# Mutating a nanobody against a PadR family regulator

The target is a DNA-binding PadR family transcriptional regulator from Streptosporangiales.

Target sequence: MTDQMLSVLSVLLVCAGSEKGRYGQAIAAATALRTGTVYPILIRFERAGWVTSRWEERDDPSESRDSGALRKYYKLTPEGRERARDALTRREEELAKAVSSLRLVLPPGSVLGQ

Starting nanobody, numbered sequentially along its chain: EVQLVESGGGLVQAGGSLRLFCAASGFEVDATVMAWLRQAPGKRREWVALISYLGSTTYADSVKDRFTISRDNAKNTVSLQMNSLKPEDTAIYFCARIRSFGIALWGQGTQVTVSS

The predicted pose of the binder on its target:
Amino acid sequence: MTDQMLSVLSVLLVCAGSEKGRYGQAIAAATALRTGTVYPILIRFERAGWVTSRWEERDDPSESRDSGALRKYYKLTPEGRERARDALTRREEELAKAVSSLRLVLPPGSVLGQ
Amino acid sequence: EVQLVESGGGLVQAGGSLRLFCAASGFEVDATVMAWLRQAPGKRREWVALISYLGSTTYADSVKDRFTISRDNAKNTVSLQMNSLKPEDTAIYFCARIRSFGIALWGQGTQVTVSS
């Protein structure tokens, strides 16, 4: 699982106690990923059964939302929550090992600030 | 724009304490792995402390029990509380966002000088 996929799962897991979930542009902002990266990840997770999506409801015709398109909200399924926790925990274990072994290494010639 | 800005560095007597702050913009600090690193003159850059997605923390042996990494999700900041400071803690301290066991982003750093 890539770091970009883990970042998306982390954002969804943080809001898992809320029933709303988050819409795609909010996930992109939270992760600092482009929407062109985020949406394919969300589609992959939805096909795997880890994520569900729903369109926001427009059931009050007296409310004016003419300027805004309906948002598609994403949240973790029960299986998706378990899979996200397992994947993030596994990454934490890998990082702890890398740190203990001094394997978390800056490449030679790395540029500061970026 | 994505940015990290460290602050709180300075001159402190050995045995003293100092708290560093890292303000993040353009992403949420709890959606990523965040770390503090340091580089002393003439030495390689080393990691100091790490806080992961779920909030678990890991420390370098040289700072364990003296330093505490934490984050404030409401303010979107990461902090490093440094207690019982020693002259060997003298370094430039950097806040970093970690990706794929590498540094994806870091700030300009903040100087910490511990006098004997």

All structures and binding outcomes here are computational predictions, and none has been measured.

## Round 1

What happens on mutating the binder's valine 33 to isoleucine, in CDR1?

Result: Predicted affinity is lower, so Val33 stays. Both side chains rest against target Leu95, and the contacts do not explain the loss.

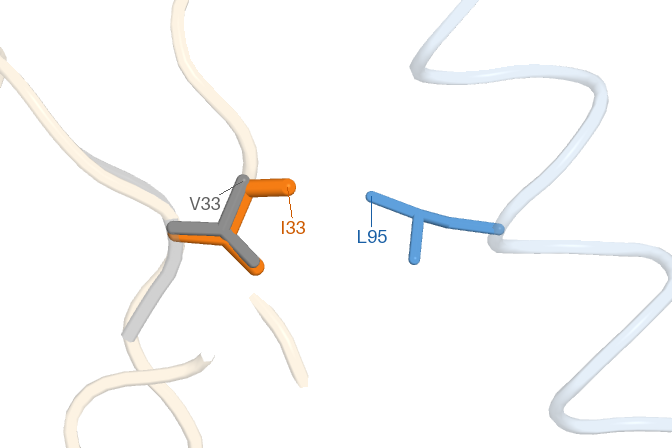
Valine 33 to isoleucine beside target Leu95, with the old side chain gray, the new one orange and the target blue. The close-ups each come from a single predicted structure, whose polar contacts are dashed; the discussion ignores those that don't recur across predictions.

## Round 2

How does aspartate 30 to phenylalanine, also in CDR1, fare?

Result: It is predicted to stabilize the complex and is kept. A backbone hydrogen bond to target Ser10 gives way to ring contacts with target Val11 and Val14. Covering these hydrophobic residues probably outweighs losing both that bond and binder Glu28's salt bridge to target Arg22.

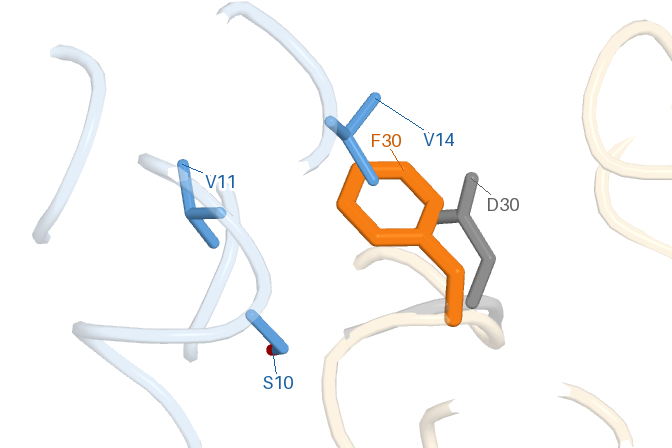
Aspartate 30 to phenylalanine, with target Ser10, Val11 and Val14.

## Round 3

What follows from valine 29 to leucine in CDR1 with isoleucine 98 to valine in CDR3?

Result: The pair ranks worse than the best design so far and is dropped. Neither position holds a steady target contact before or after, so the cause may lie in loop shape.

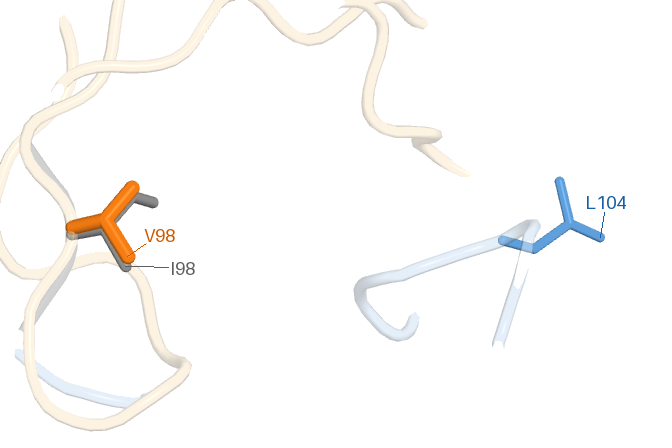
Isoleucine 98 to valine, with target Leu104.

## Round 4

What does isoleucine 103 to valine do in CDR3?

Result: Predicted affinity is about unchanged, and the mutation is not adopted. The shorter side chain leaves target Leu106 and only grazes target Leu104 and Leu112, suggesting that the original contact is dispensable.

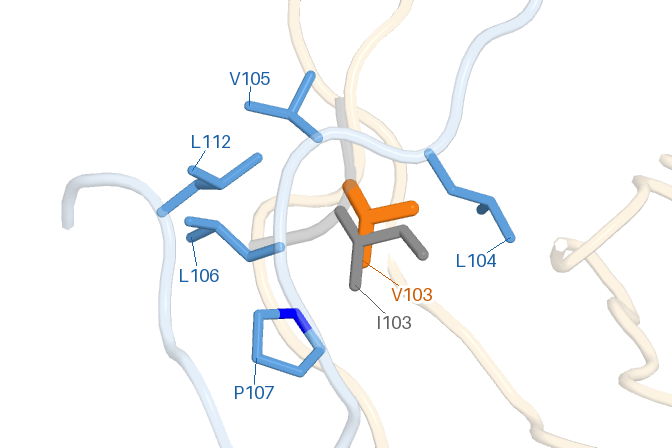
Isoleucine 103 to valine, with target Leu104, Leu106 and Leu112.

## Round 5

How about leucine 54 to glycine in CDR2 with isoleucine 103 to histidine in CDR3?

Result: The design ranks far worse and is discarded. Gly54 keeps a backbone hydrogen bond to target Glu92 but has no side chain to cover target Leu88. His103 loses target Leu106, and binder Arg97 loses its bond to target Thr31. Reduced hydrophobic burial is a likely cause, though neither mutation is isolated.

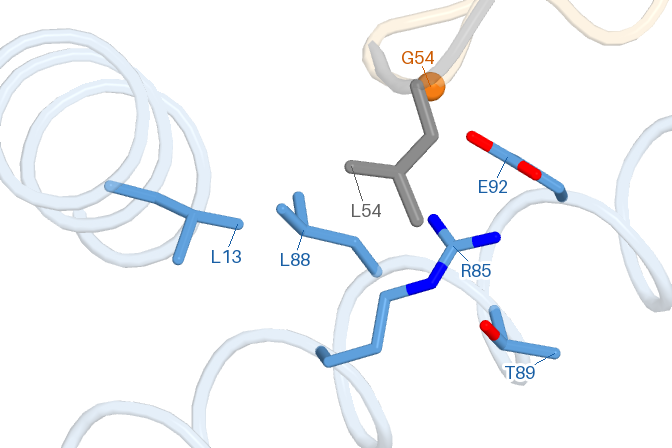
Leucine 54 to glycine, with target Leu88 and Glu92.

## Round 6

What comes of serine 52 to glycine in CDR2, plus arginine 99 to serine, serine 100 to asparagine and isoleucine 103 to valine in CDR3?

Result: Predicted affinity is higher, and all four carry forward. Gly52 has little contact with target Glu92, which gains a hydrogen bond from binder Ser56. Ser99 gives up arginine's bond to target Thr31, while Asn100 retains the backbone bond to target Asp3. Position 103 trades target Leu106 for Pro107. Removing the Ser52 side chain may let CDR2 settle around Glu92, but no single mutation can take the credit.

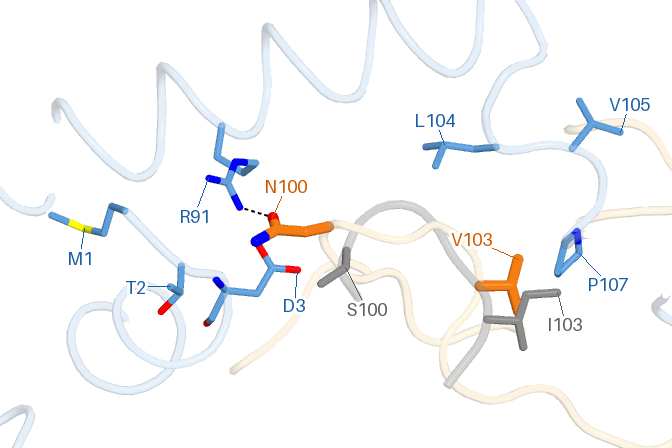
Serine 100 to asparagine and isoleucine 103 to valine, with target Asp3 and Pro107.

## Round 7

What if phenylalanine 27 to serine (CDR1) and tyrosine 53 to valine (CDR2) accompany isoleucine 98 to valine and asparagine 100 to aspartate (CDR3)?

Result: The set is predicted to destabilize the complex greatly and is rejected. Val53 loses the ring's contacts with target Leu6, Ser10 and Leu88. Asp100 forms a salt bridge with target Arg91 but lies near target Asp3, which probably repels it. Val98 meets target Leu95, while Ser27 makes no lasting contact. The binder also shifts, and its Phe30 leaves target Val11 and Val14.

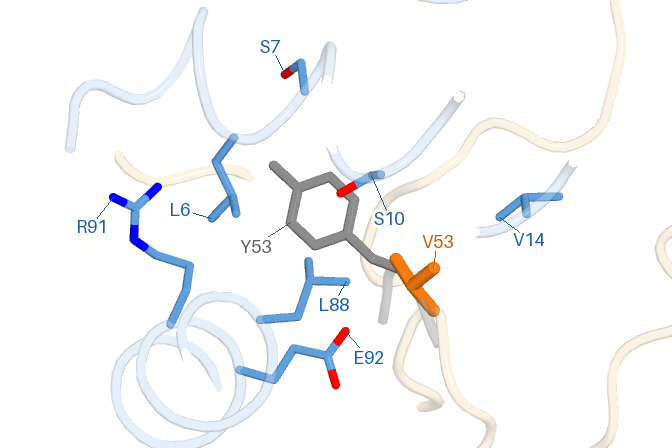
Tyrosine 53 to valine, with target Leu6, Ser10 and Leu88.

## Round 8

What is the effect of threonine 58 to asparagine in CDR2 with glycine 102 to glutamine in CDR3?

Result: The nanobody is more likely to bind, by the model, and becomes the best design so far. Asn58 keeps target Ala96 and adds Val99, while Gln102 only brushes target Val105. Elsewhere, binder Leu50 reaches target Val99 and binder Tyr53 gains hydrogen bonds to target Asp3, so the pair's benefit may be partly indirect.

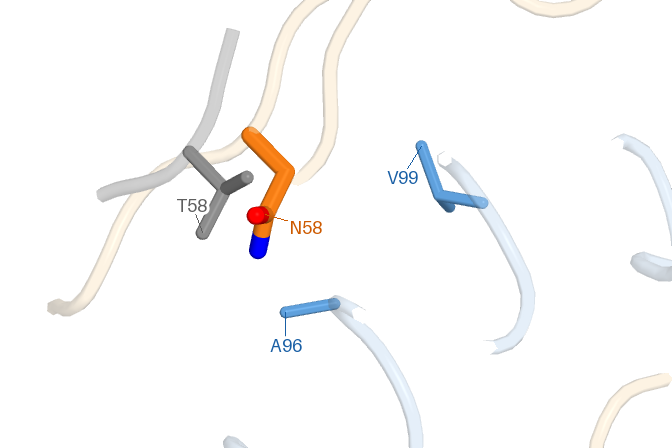
Threonine 58 to asparagine, with target Ala96 and Val99.

## Round 9

How do phenylalanine 27 to leucine and phenylalanine 30 to valine (CDR1) fare with leucine 50 to isoleucine and tyrosine 53 to serine (CDR2)?

Result: They rank worse, and none is kept. Positions 27 and 50 keep their partners. Val30 loses target Val11, and Ser53 loses target Asp3, Leu6, Leu88 and Arg91. These smaller side chains probably cannot fill the space the rings occupy.

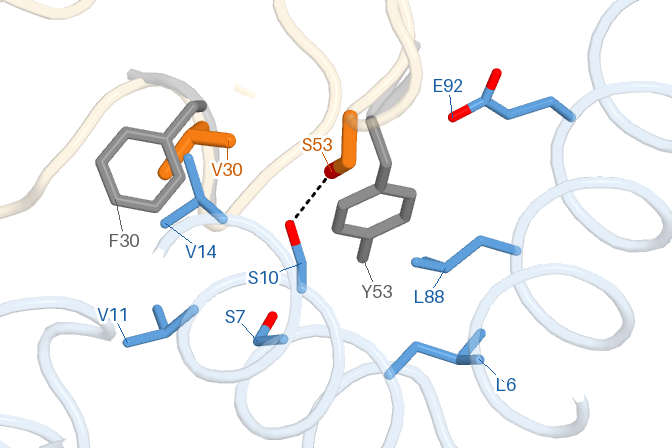
Tyrosine 53 to serine and phenylalanine 30 to valine, with target Leu6, Val11, Val14 and Leu88.

## Round 10

What happens with leucine 54 to phenylalanine in CDR2 and asparagine 100 to leucine in CDR3?

Result: Predicted affinity is much lower, so both are dropped. Phe54 reaches target Leu13 and Arg85 but no longer lies against Glu92. Leu100 keeps its backbone bond to target Asp3, yet its nonpolar side chain cannot replace asparagine's hydrogen bonds to target Gln4 and the Asp3 backbone. Both mutations may contribute.

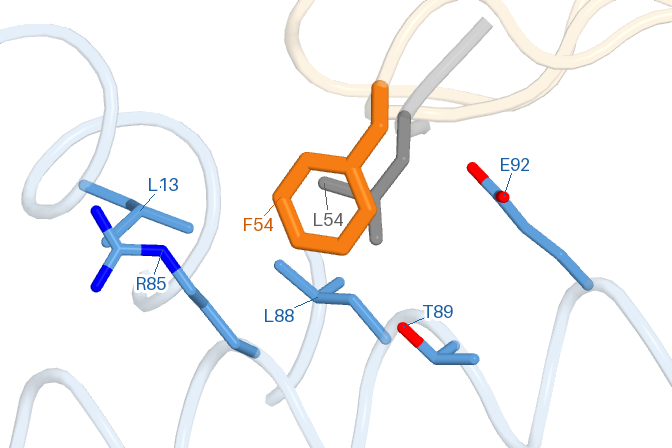
Leucine 54 to phenylalanine, with target Leu13, Arg85 and Glu92.

## Round 11

What does tyrosine 53 to serine do alone?

Result: It is predicted to destabilize the complex, and Tyr53 stays. Serine finds a hydrogen bond to target Ser10 but forfeits target Asp3, Leu6, Leu88 and Arg91. This site appears to suit a ring that spans the target's helices and carries a hydroxyl out to Asp3.

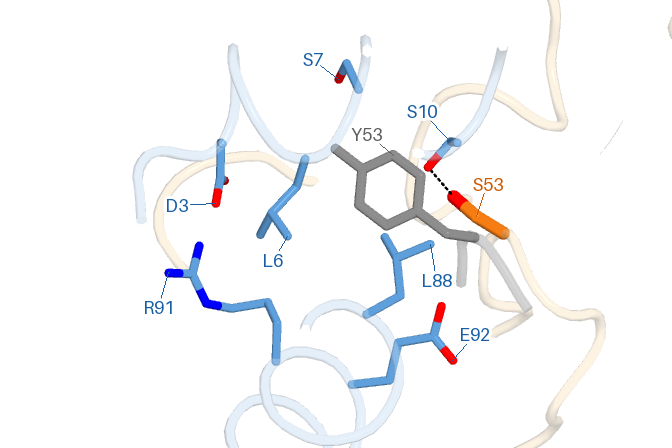
Tyrosine 53 to serine, with target Asp3, Leu6, Ser10, Leu88 and Arg91.

## Round 12

What does leucine 54 to tyrosine do alone?

Result: The design ranks worse, and Leu54 stays. The ring contacts target Leu13 and Arg85 in place of Leu88 and Thr89, and neighboring binder Tyr53 loses its bonds to target Asp3. An aromatic side chain may be too bulky to seat this loop well.

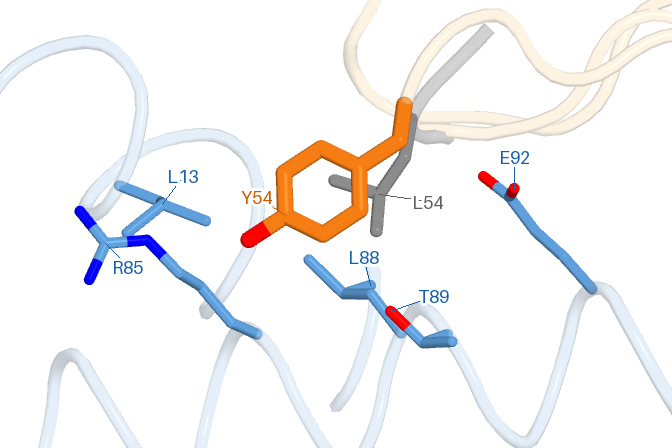
Leucine 54 to tyrosine, with target Leu13, Arg85, Leu88 and Thr89.

## Round 13

How about glycine 26 to proline in CDR1 with phenylalanine 101 to valine in CDR3?

Result: By the model, binding is less likely, and neither is kept. Position 26 remains marginal to the interface. Phe101 lies along target Arg91, Glu94, Leu95 and Ala98, whereas valine reaches only Leu95, a plausible source of the loss.

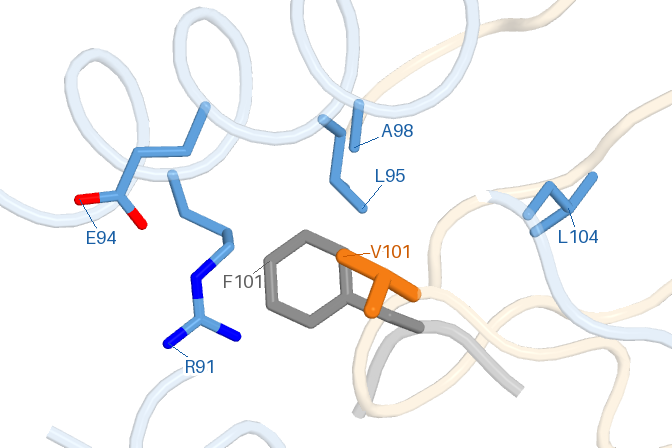
Phenylalanine 101 to valine, with target Arg91, Glu94, Leu95 and Ala98.

## Round 14

What follows from asparagine 100 to isoleucine with phenylalanine 101 to asparagine, both in CDR3?

Result: Predicted affinity falls, and the pair is set aside. Ile100 retains only its backbone bond to target Asp3. Asn101 exchanges broad helix contact for a hydrogen bond to target Arg91, and the binder shifts. Reversing the polar and hydrophobic side chains probably mismatches both sites.

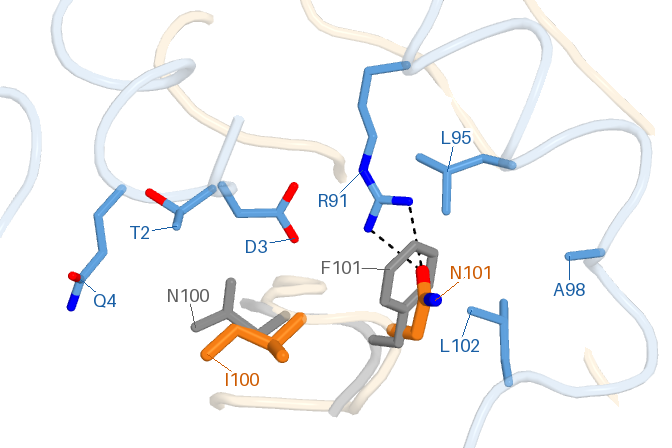
Phenylalanine 101 to asparagine and asparagine 100 to isoleucine, with target Asp3, Gln4, Arg91 and Leu95.

## Round 15

What comes of leucine 54 to phenylalanine with asparagine 58 to glycine, both in CDR2?

Result: The combination ranks worse and is dropped. Phe54 again reaches target Leu13 and Arg85, while binder Tyr53 loses target Arg91 and the Asp3 backbone. Gly58 leaves target Ala96 and only skims Val99. Added bulk at 54 and lost contact at 58 could each matter.

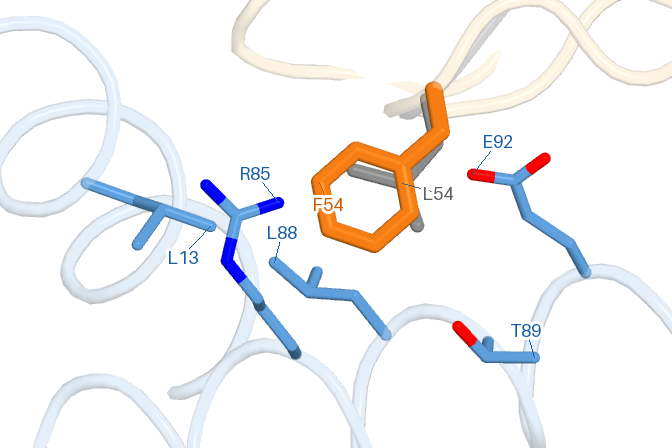
Leucine 54 to phenylalanine, with target Leu13, Arg85 and Leu88.

## Round 16

What is the effect of alanine 104 to serine in CDR3?

Result: The design ranks about the same, and alanine stays. Neither residue steadily engages the target, which may explain the tolerance, although some contacts elsewhere lapse.

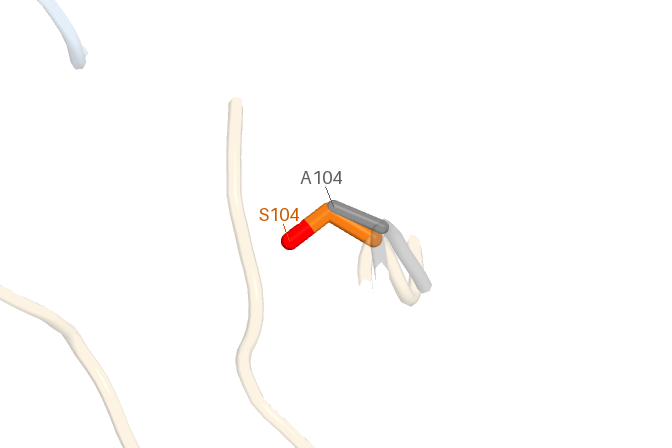
Alanine 104 to serine, with no target residue close enough to draw.

## Round 17

How do glycine 52 to serine and asparagine 58 to tyrosine (CDR2) fare with serine 99 to glutamate and alanine 104 to serine (CDR3)?

Result: They are predicted to destabilize the complex and are not kept. Ser52 and Tyr58 add hydrogen bonds to target Glu92, but binder Tyr53 loses its own, and binder Leu50 and Leu54 lose target Val99 and Thr89, respectively. Ser104 has no steady partner. Crowding in CDR2, or Glu99's charge near target Asp3, may be responsible.

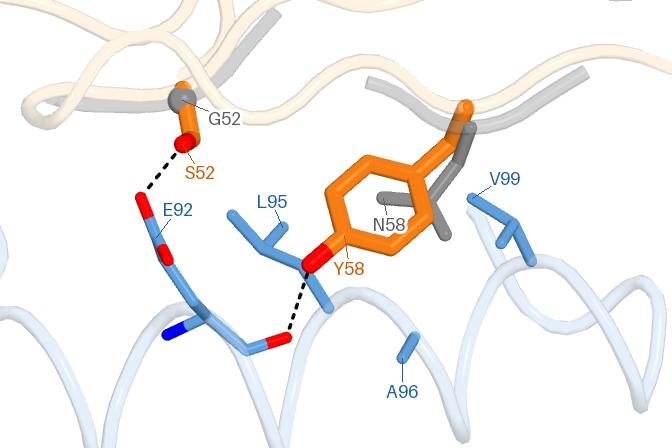
Asparagine 58 to tyrosine and glycine 52 to serine, with target Glu92, Ala96 and Val99.

## What this target wants

The best design overall comes from round 8 and ranks far better than the start, combining the mutations of rounds 2, 6 and 8.

Final sequence: EVQLVESGGGLVQAGGSLRLFCAASGFEVFATVMAWLRQAPGKRREWVALIGYLGSTNYADSVKDRFTISRDNAKNTVSLQMNSLKPEDTAIYFCARISNFQVALWGQGTQVTVSS

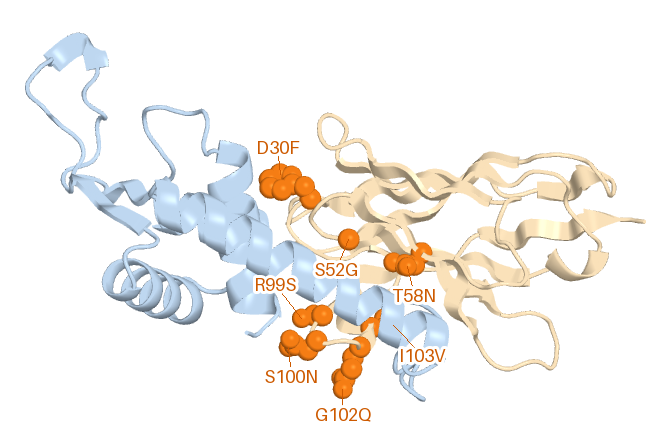
The final complex, with the target pale blue, the binder pale orange and side chains that differ from the start as orange spheres.

The predictions favor aromatic binder residues against the target's helices: Phe30 on Val11 and Val14, Tyr53 across Leu6, Leu88 and Arg91, and Phe101 along Arg91 to Ala98. They prefer leucine at binder position 54, against target Leu88 and Thr89. Single mutations support the choices at 30, 53 and 54, while the case for 101 rests on combinations.

Combinations also point to a neutral hydrogen-bonding side chain at binder position 100 for target Asp3 and Gln4, glycine at 52 beside CDR2's bonds to target Glu92, and asparagine at 58 against target Ala96 and Val99.

The predictions disfavor shrinking the aromatic anchors, placing glycine or a ring at binder position 54, and making position 100 acidic or hydrophobic. In these models, a new contact often fails to repay the ones it displaces.